Fitting a Nanobody to a Helical Surface of a DUF5333 Protein

A site that mixes exposed hydrocarbon with amides and charges asks a binder to cover nonpolar side chains without stranding polar ones away from water. The helical surface of this bacterial DUF5333 domain-containing protein poses that problem to a nanobody of 119 residues. All structures and binding outcomes described here are computed, and none has been measured.

Target sequence: MTKLFRSLTLIAVLGATPALALEPLNQEAHINESLVAGKVGDTIRKTCPSISAKMFVVLQKLNELEGYARGKGYAEADVKAFLKDPAEKARIKALAQDYLTKAGAVAGDPESYCKVGRDEIAKGTLAGSLLRSWK

Starting nanobody: EVQLVESGGGVVQPGGSLRLSCAASGFKFPIDLMYWYRQAAGIERELIASILKFGGEVYVDSVKGRFTISRDNSENTMYLQMNSLRAEDTGLYYCAAQQKYGGQDLTYWGQGTLVTVSS

Backbone model:
Amino acid sequence: MTKLFRSLTLIAVLGATPALALEPLNQEAHINESLVAGKVGDTIRKTCPSISAKMFVVLQKLNELEGYARGKGYAEADVKAFLKDPAEKARIKALAQDYLTKAGAVAGDPESYCKVGRDEIAKGTLAGSLLRSWK
Amino acid sequence: EVQLVESGGGVVQPGGSLRLSCAASGFKFPIDLMYWYRQAAGIERELIASILKFGGEVYVDSVKGRFTISRDNSENTMYLQMNSLRAEDTGLYYCAAQQKYGGQDLTYWGQGTLVTVSS
Repeated sequence: MTKLFRSLTLIAVLGATPALALEPLNQEAHINESLVAGKVGDTIRKTCPSISAKMFVVLQKLNELEGYARGKGYAEADVKAFLKDPAEKARIKALAQDYLTKAGAVAGDPESYCKVGRDEIAKGTLAGSLLRSWK
Repeated sequence: EVQLVESGGGVVQPGGSLRLSCAASGFKFPIDLMYWYRQAAGIERELIASILKFGGEVYVDSVKGRFTISRDNSENTMYLQMNSLRAEDTGLYYCAAQQKYGGQDLTYWGQGTLVTVSS
């Protein structure tokens, strides 16, 4: 490709420009970063008993993300399929676990997740903005 | 006046199905966020499912794969399809909606519909 398959002409234009196409949903940076942050928060609140989700904030952020995707031109059906796709969900989960590990979370140690969660809240990261610590 | 009216509750055997409806009126449409809560006896209300403004669906783990939330914006109605019902699903099911007015998010509640799962 560039994929260029065009009828023969005396002056060939190789690689006809495609119609402006959206990048695949799994490559759209803002959507994927937001989903990873959400999964980071979900993992922390499920693992750390002293941290809970601010559920209305989570839902408001998801509304905003949905509106962002719509504004970029993604079809609602494509967004729904992407969010339900087990392979995409597994990919987001793996990215979230990688983030948590780099931040200091240790599998089998719930308190390490609590520490990460408190740090995220204190730093005001997107993941931290979804969480409340009772300690 | 803003109203949310639930219907479709009833008595069903374990493994059975029910479909709940929530009719909304008095809102600026489309409604920003709608969701279902349930309340079992002696327990605080728990969020079980939400549907976003443009159709995104969110579920808690205990109902994933068994419950499906949907909305029909032309009818201003939200639904909850509940399959593979268990005794633990017994409770009062509330419809709720959140809408932004004047920069504030306001939450509105229905009165609830009773679901009983018993043999």

Numbering runs sequentially along each chain and follows no antibody scheme. Initially, binder Leu33, Tyr35, Ser50 and Val58 surround target Leu59, while the backbone of the CDR2 loop hydrogen-bonds to target Asn63 and Glu66. In CDR3, Gln98 and Asp105 bond to target Gln60. Each candidate is made from, and compared with, the best design so far, called the baseline.

The complex bearing Leu52Phe, Phe54Asn and Glu57Val is predicted to be far looser than that of the starting baseline. Binder Leu52 originally rests on target Leu62, Asn63 and Glu66, and Phe54 on target Glu66, Gly67 and Arg70, while Glu57 grazes target Lys80. The candidate cannot be placed reliably, so disrupted CDR2 packing is only a plausible cause.

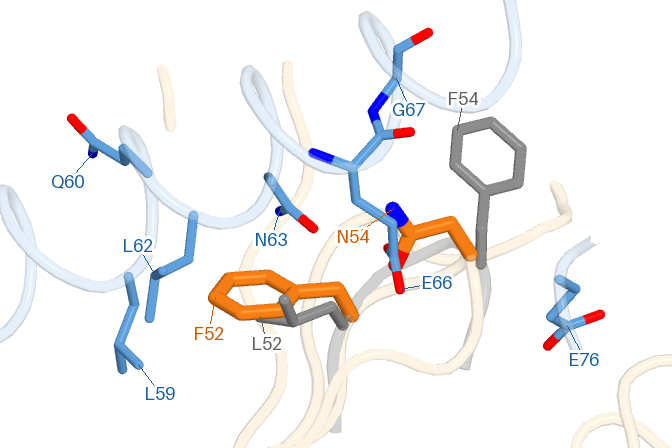
Leu52Phe and Phe54Asn are laid onto the earlier pose near target Leu62, Asn63 and Glu66, with old side chains gray, new ones orange and target residues blue. Here and below, any dashes link polar atoms that lie close in one sampled model; the description keeps to bonds found in a majority of the models.

Once Leu33His, Phe54Met and Gln98Val are introduced, predicted binding becomes much weaker. The edits put a polar ring where leucine met target Leu59, remove the aromatic ring beside target Arg70, and delete the amide bonded to target Gln60. No dependable pose emerges to show which matters most.

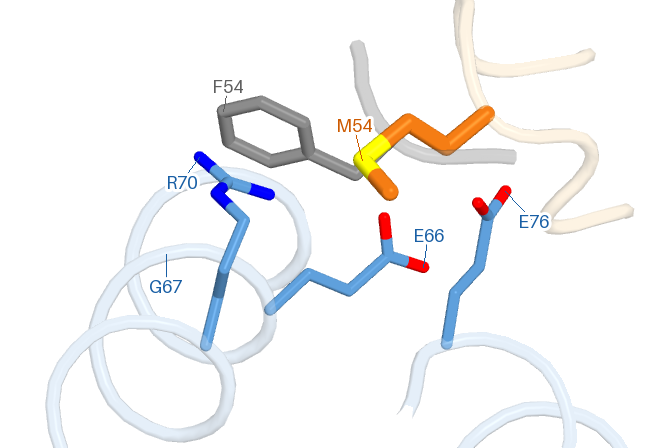
Phe54Met is shown with target Glu66, Gly67, Arg70 and Glu76.

Lys53Asn, Glu57Lys and Asp105Leu are together computed to be strongly unfavorable. Leucine cannot reproduce the hydrogen bond from binder Asp105 to target Gln60, whereas Lys53 bonds to target Asn63 through its backbone and Glu57 is peripheral. The new binding geometry is uncertain, leaving the size of the loss unexplained.

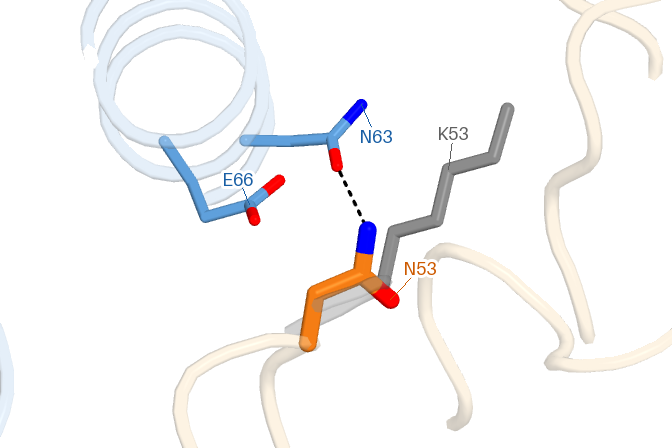
Lys53Asn is shown beside target Asn63 and Glu66.

Lys53Arg yields a binder expected to grip the target more firmly, and it becomes the baseline. The residue's backbone hydrogen bond moves from target Asn63 to Glu66, and the arginine lies against target Arg70 despite their like charges. Binder Asp32 trades its bond to target Asn63 for a salt bridge with Arg70, and binder Phe54 reaches target Glu76 and Val79. The benefit may come from this resettling of the loops.

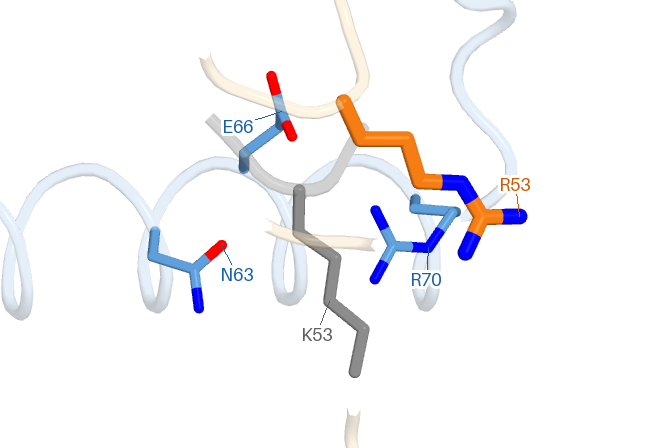
Lys53Arg appears with target Asn63, Glu66 and Arg70.

Against this baseline, the candidate with Leu33Ile, Phe54Leu and Glu57Ile is modelled as binding far more weakly. Binder Leu33 had touched target Leu59 and Asn63, Phe54 had covered target Glu66, Arg70, Glu76 and Val79, and Glu57 had no lasting partner. Without a trustworthy pose, the contacts cannot explain the result.

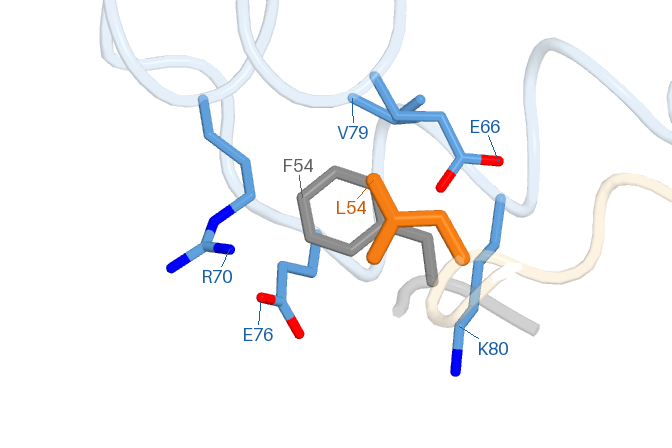
Phe54Leu is drawn among target Glu66, Arg70, Glu76 and Val79.

The complex formed with Val58Trp is predicted to be looser than the baseline's. Valine only brushes target Met55 and Leu62. Tryptophan settles on Met55, but binder Leu47 loses that same partner and binder Leu33 loses target Leu59, suggesting that the large ring gains its contact at its neighbors' expense.

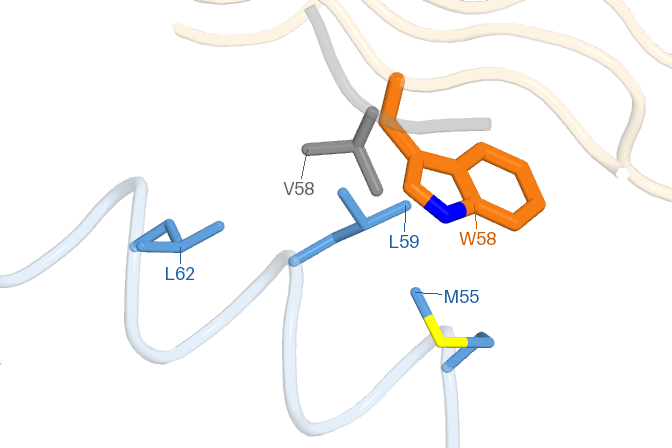
Val58Trp is shown with target Met55, Leu59 and Leu62.

Once Ser50Ala, Phe54Leu and Gly55Ile are introduced, the nanobody is predicted to bind much more tightly, and all three edits are carried forward. Ala50 keeps the serine's contact with target Leu59, and Leu54 exchanges target Arg70 for Lys80. Where glycine scarcely met target Glu66, Ile55 bonds to it through the backbone and lies against target Leu62 and Leu83. Binder Arg53 also gains a salt bridge to target Glu76. Burial of the target leucines is an attractive explanation, although no edit is isolated.

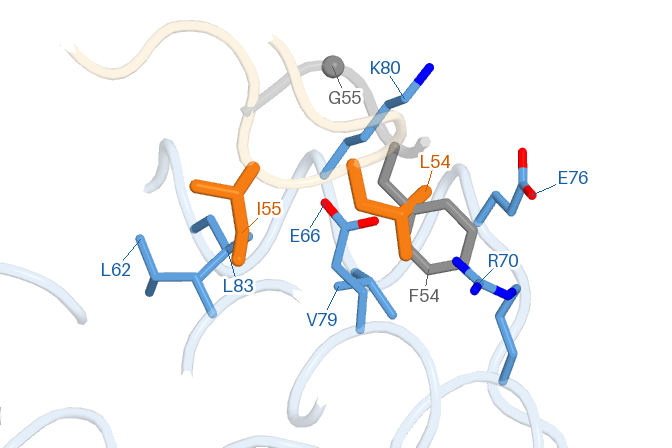
Phe54Leu and Gly55Ile appear with target Leu62, Glu66, Val79, Lys80 and Leu83.

The computed effect of Asp32Gly, Gln98Leu and Asp105Asn is unfavorable. Gly32 gives up the salt bridge to target Arg70, and Leu98 replaces the hydrogen bond to target Gln60 with packing on Gln60 and Asn63. Binder position 105 remains marginal. The added hydrocarbon probably fails to repay the lost polar pairings.

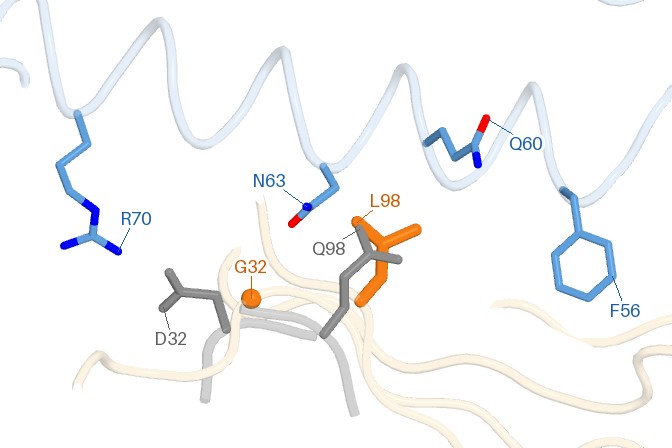
Gln98Leu and Asp32Gly are shown with target Gln60, Asn63 and Arg70.

Val58Tyr yields a binder expected to hold the target far less firmly than the baseline does. Tyrosine turns valine's glancing contacts into packing on target Met55 and Leu59, but binder Leu47 loses both and binder Leu52 loses Leu59. As with tryptophan, an aromatic ring here appears to displace useful neighbors.

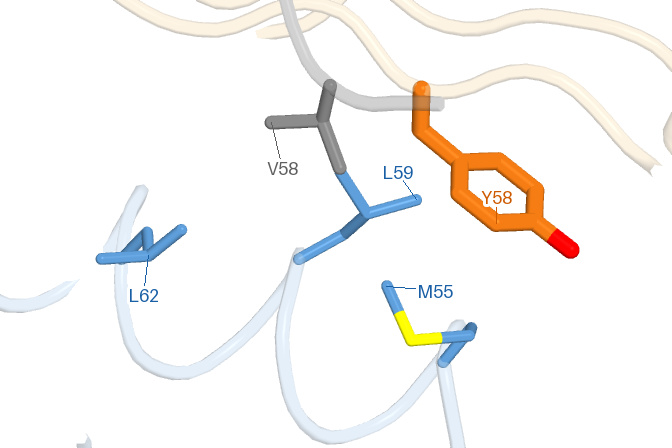
Val58Tyr is drawn beside target Met55, Leu59 and Leu62.

Relative to the baseline, Leu33Ile, Ile55Trp and Thr107Ile give stronger predicted binding, and this candidate takes its place. Ile33 retains target Leu59 and Asn63. Trp55 keeps target Leu62 and Leu83 and extends to target Leu35, while Ile107 meets target Phe56 where threonine had no stable contact. Wider nonpolar coverage may outweigh the loss of the salt bridge from binder Asp32 to target Arg70, but the credit belongs to the set.

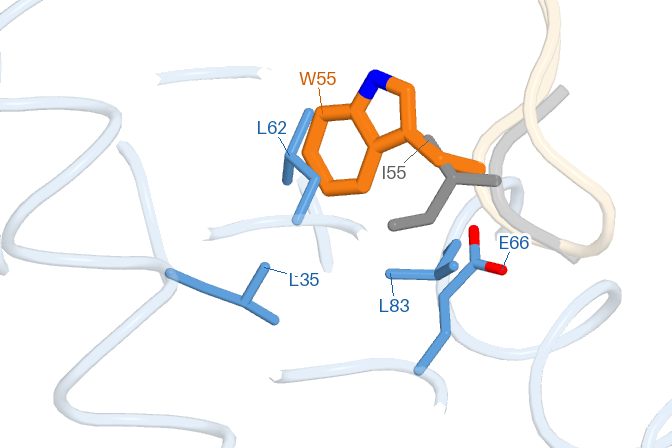
Ile55Trp is shown among target Leu35, Leu62, Glu66 and Leu83.

The complex bearing Asp32Asn, Val58Ile and Ile107Tyr is modelled as looser than the new baseline's. Asn32 turns a faint contact with target Asn63 into a hydrogen bond, and Ile58 and Tyr107 keep target Leu59 and Phe56, respectively. The cost may lie elsewhere, since binder Leu52 loses its packing on target Glu66, Trp55 its backbone bond to that residue, and Leu54 its contact with target Glu76.

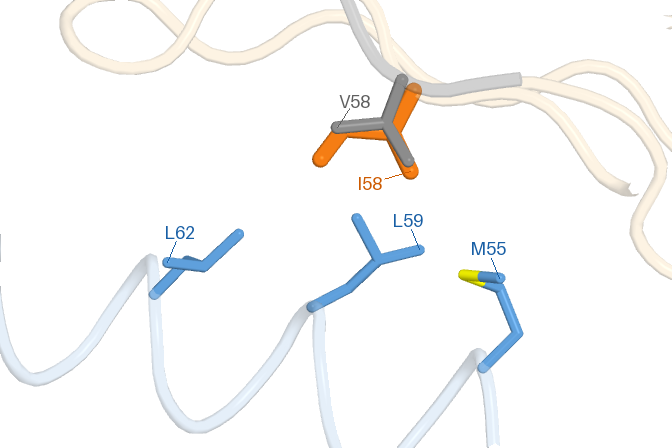
Val58Ile appears with target Met55, Leu59 and Leu62.

With Ala50Arg, Leu52Trp and Leu54Lys in place, predicted binding becomes far weaker. A long cation replaces the methyl group on target Leu59, a bulky ring replaces the leucine on target Leu62, and another charge replaces the leucine beside target Val79 and Lys80. Crowding and charge burial are possible causes, but no convincing pose is available to check them.

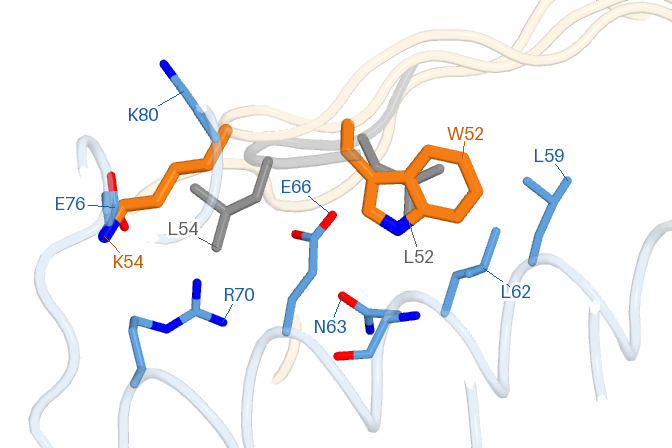
Leu54Lys and Leu52Trp are laid onto the earlier pose near target Leu62, Glu66, Glu76 and Lys80.

Trp55Val has essentially no computed effect on binding, and the baseline keeps tryptophan. Valine gives up target Leu35 and Leu83, but preserves the contact with target Leu62 and the backbone bond to Glu66, against which it also rests. These shared features seem to matter more than the ring's reach.

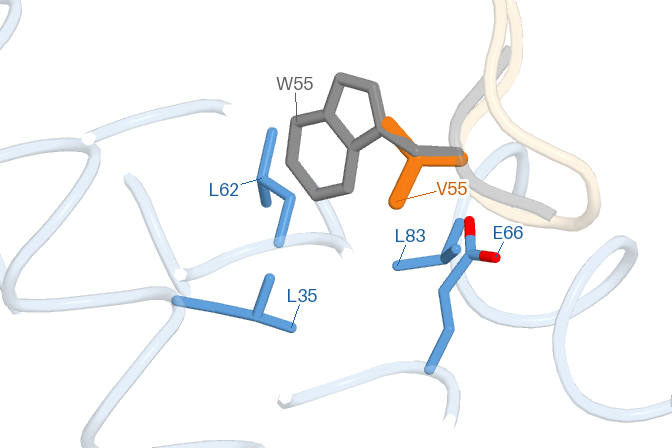
Trp55Val is drawn with target Leu35, Leu62, Glu66 and Leu83.

Leu54Lys alone yields a binder predicted to grip far less firmly than the baseline. Lysine forms a salt bridge with target Glu76 but abandons leucine's packing on target Glu66, Val79 and Lys80, and binder Arg53 loses its own bridge to Glu76. The edit apparently just transfers an ion pair between neighbors while sacrificing nonpolar contact.

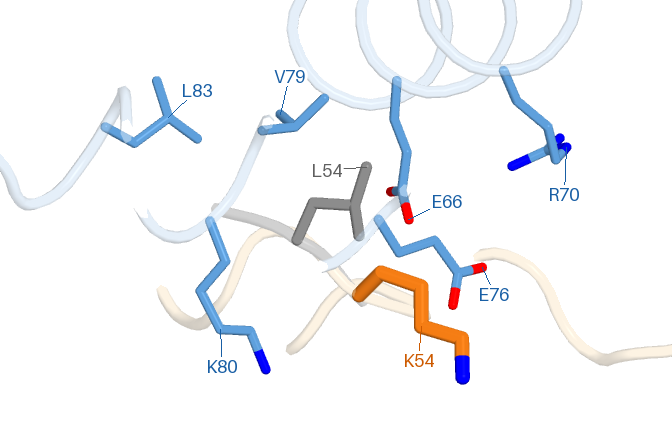
Leu54Lys is shown among target Glu66, Glu76, Val79 and Lys80.

Compared with the baseline, Arg53Thr, Trp55Gly and Gln98Asn give much weaker modelled binding. Thr53 bonds to target Asn63 instead of pairing with Glu76, Gly55 has no side chain to cover the target leucines, and the shorter Asn98 hardly reaches target Gln60. Binder Tyr35 also loses its bond to Gln60. Any of these losses could contribute.

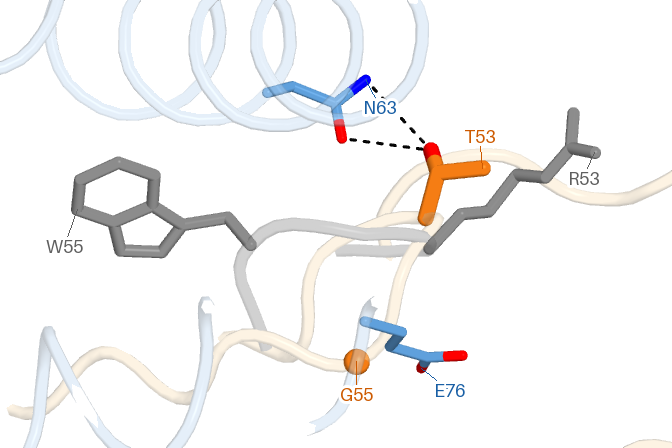
Trp55Gly and Arg53Thr appear near target Asn63 and Glu76, with the old binder laid onto the new pose.

The complex formed with Tyr35Trp, Arg53Tyr and Gln98Leu is expected to be far looser than the baseline's. Binder Trp35 still covers target Phe56 and Leu59, but neither it nor Leu98 keeps a hydrogen bond to target Gln60. Tyr53 offers target Glu76 a hydrogen bond and packing in place of a salt bridge. Poorer polar pairing is a reasonable, though unproven, explanation.

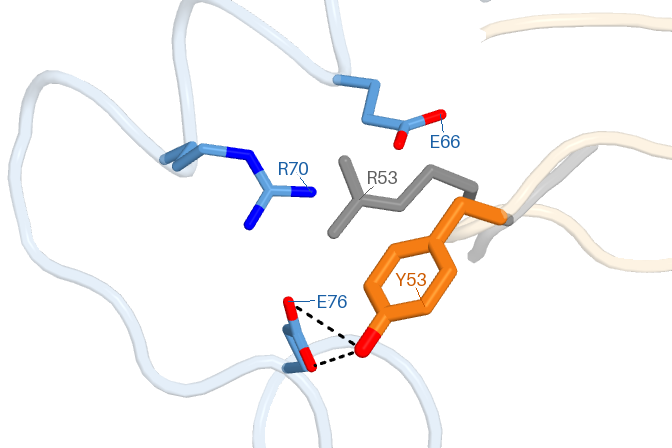
Arg53Tyr is shown with target Glu66, Arg70 and Glu76.

The best design overall therefore carries Leu33Ile, Ser50Ala, Lys53Arg, Phe54Leu, Gly55Trp and Thr107Ile. It is predicted to bind far more tightly than the starting nanobody, and its interface is modelled with confidence.

Final sequence: EVQLVESGGGVVQPGGSLRLSCAASGFKFPIDIMYWYRQAAGIERELIAAILRLWGEVYVDSVKGRFTISRDNSENTMYLQMNSLRAEDTGLYYCAAQQKYGGQDLIYWGQGTLVTVSS

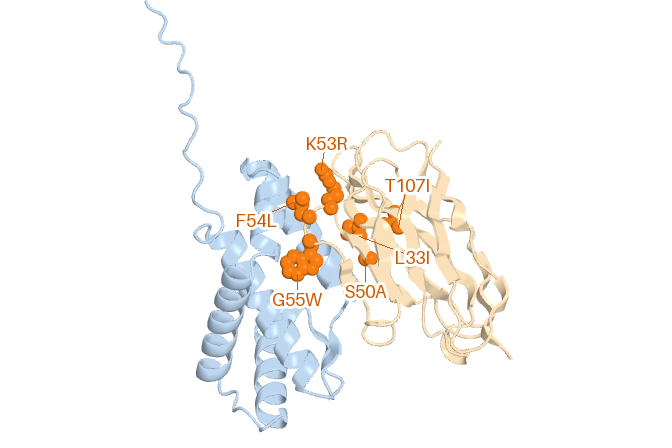
The whole final complex shows the target in pale blue and the binder in pale orange, with side chains that differ from the start as orange spheres.

The predictions favor a binder that covers two nonpolar patches. Around target Met55, Phe56 and Leu59, the favored arrangement combines binder Ile33, Tyr35, Leu47 and Ile107 with compact side chains at positions 50 and 58. Around target Leu62, Val79 and Leu83, it uses leucines at binder positions 52 and 54 and a hydrophobic side chain at 55, where valine serves about as well as tryptophan. Polar partners complete the fit: the CDR2 backbone bonds to target Glu66, binder Arg53 pairs with target Glu76, and binder Tyr35 and Gln98 bond to target Gln60.

Single edits support arginine over lysine at binder position 53, and argue against aromatic bulk at 58 and lysine at 54. Combined edits suggest, less securely, keeping Gln98 and avoiding glycine at 55. Across this surface, the predictions favor additions that leave the neighboring packing and the bonds to target Glu66 and Gln60 in place.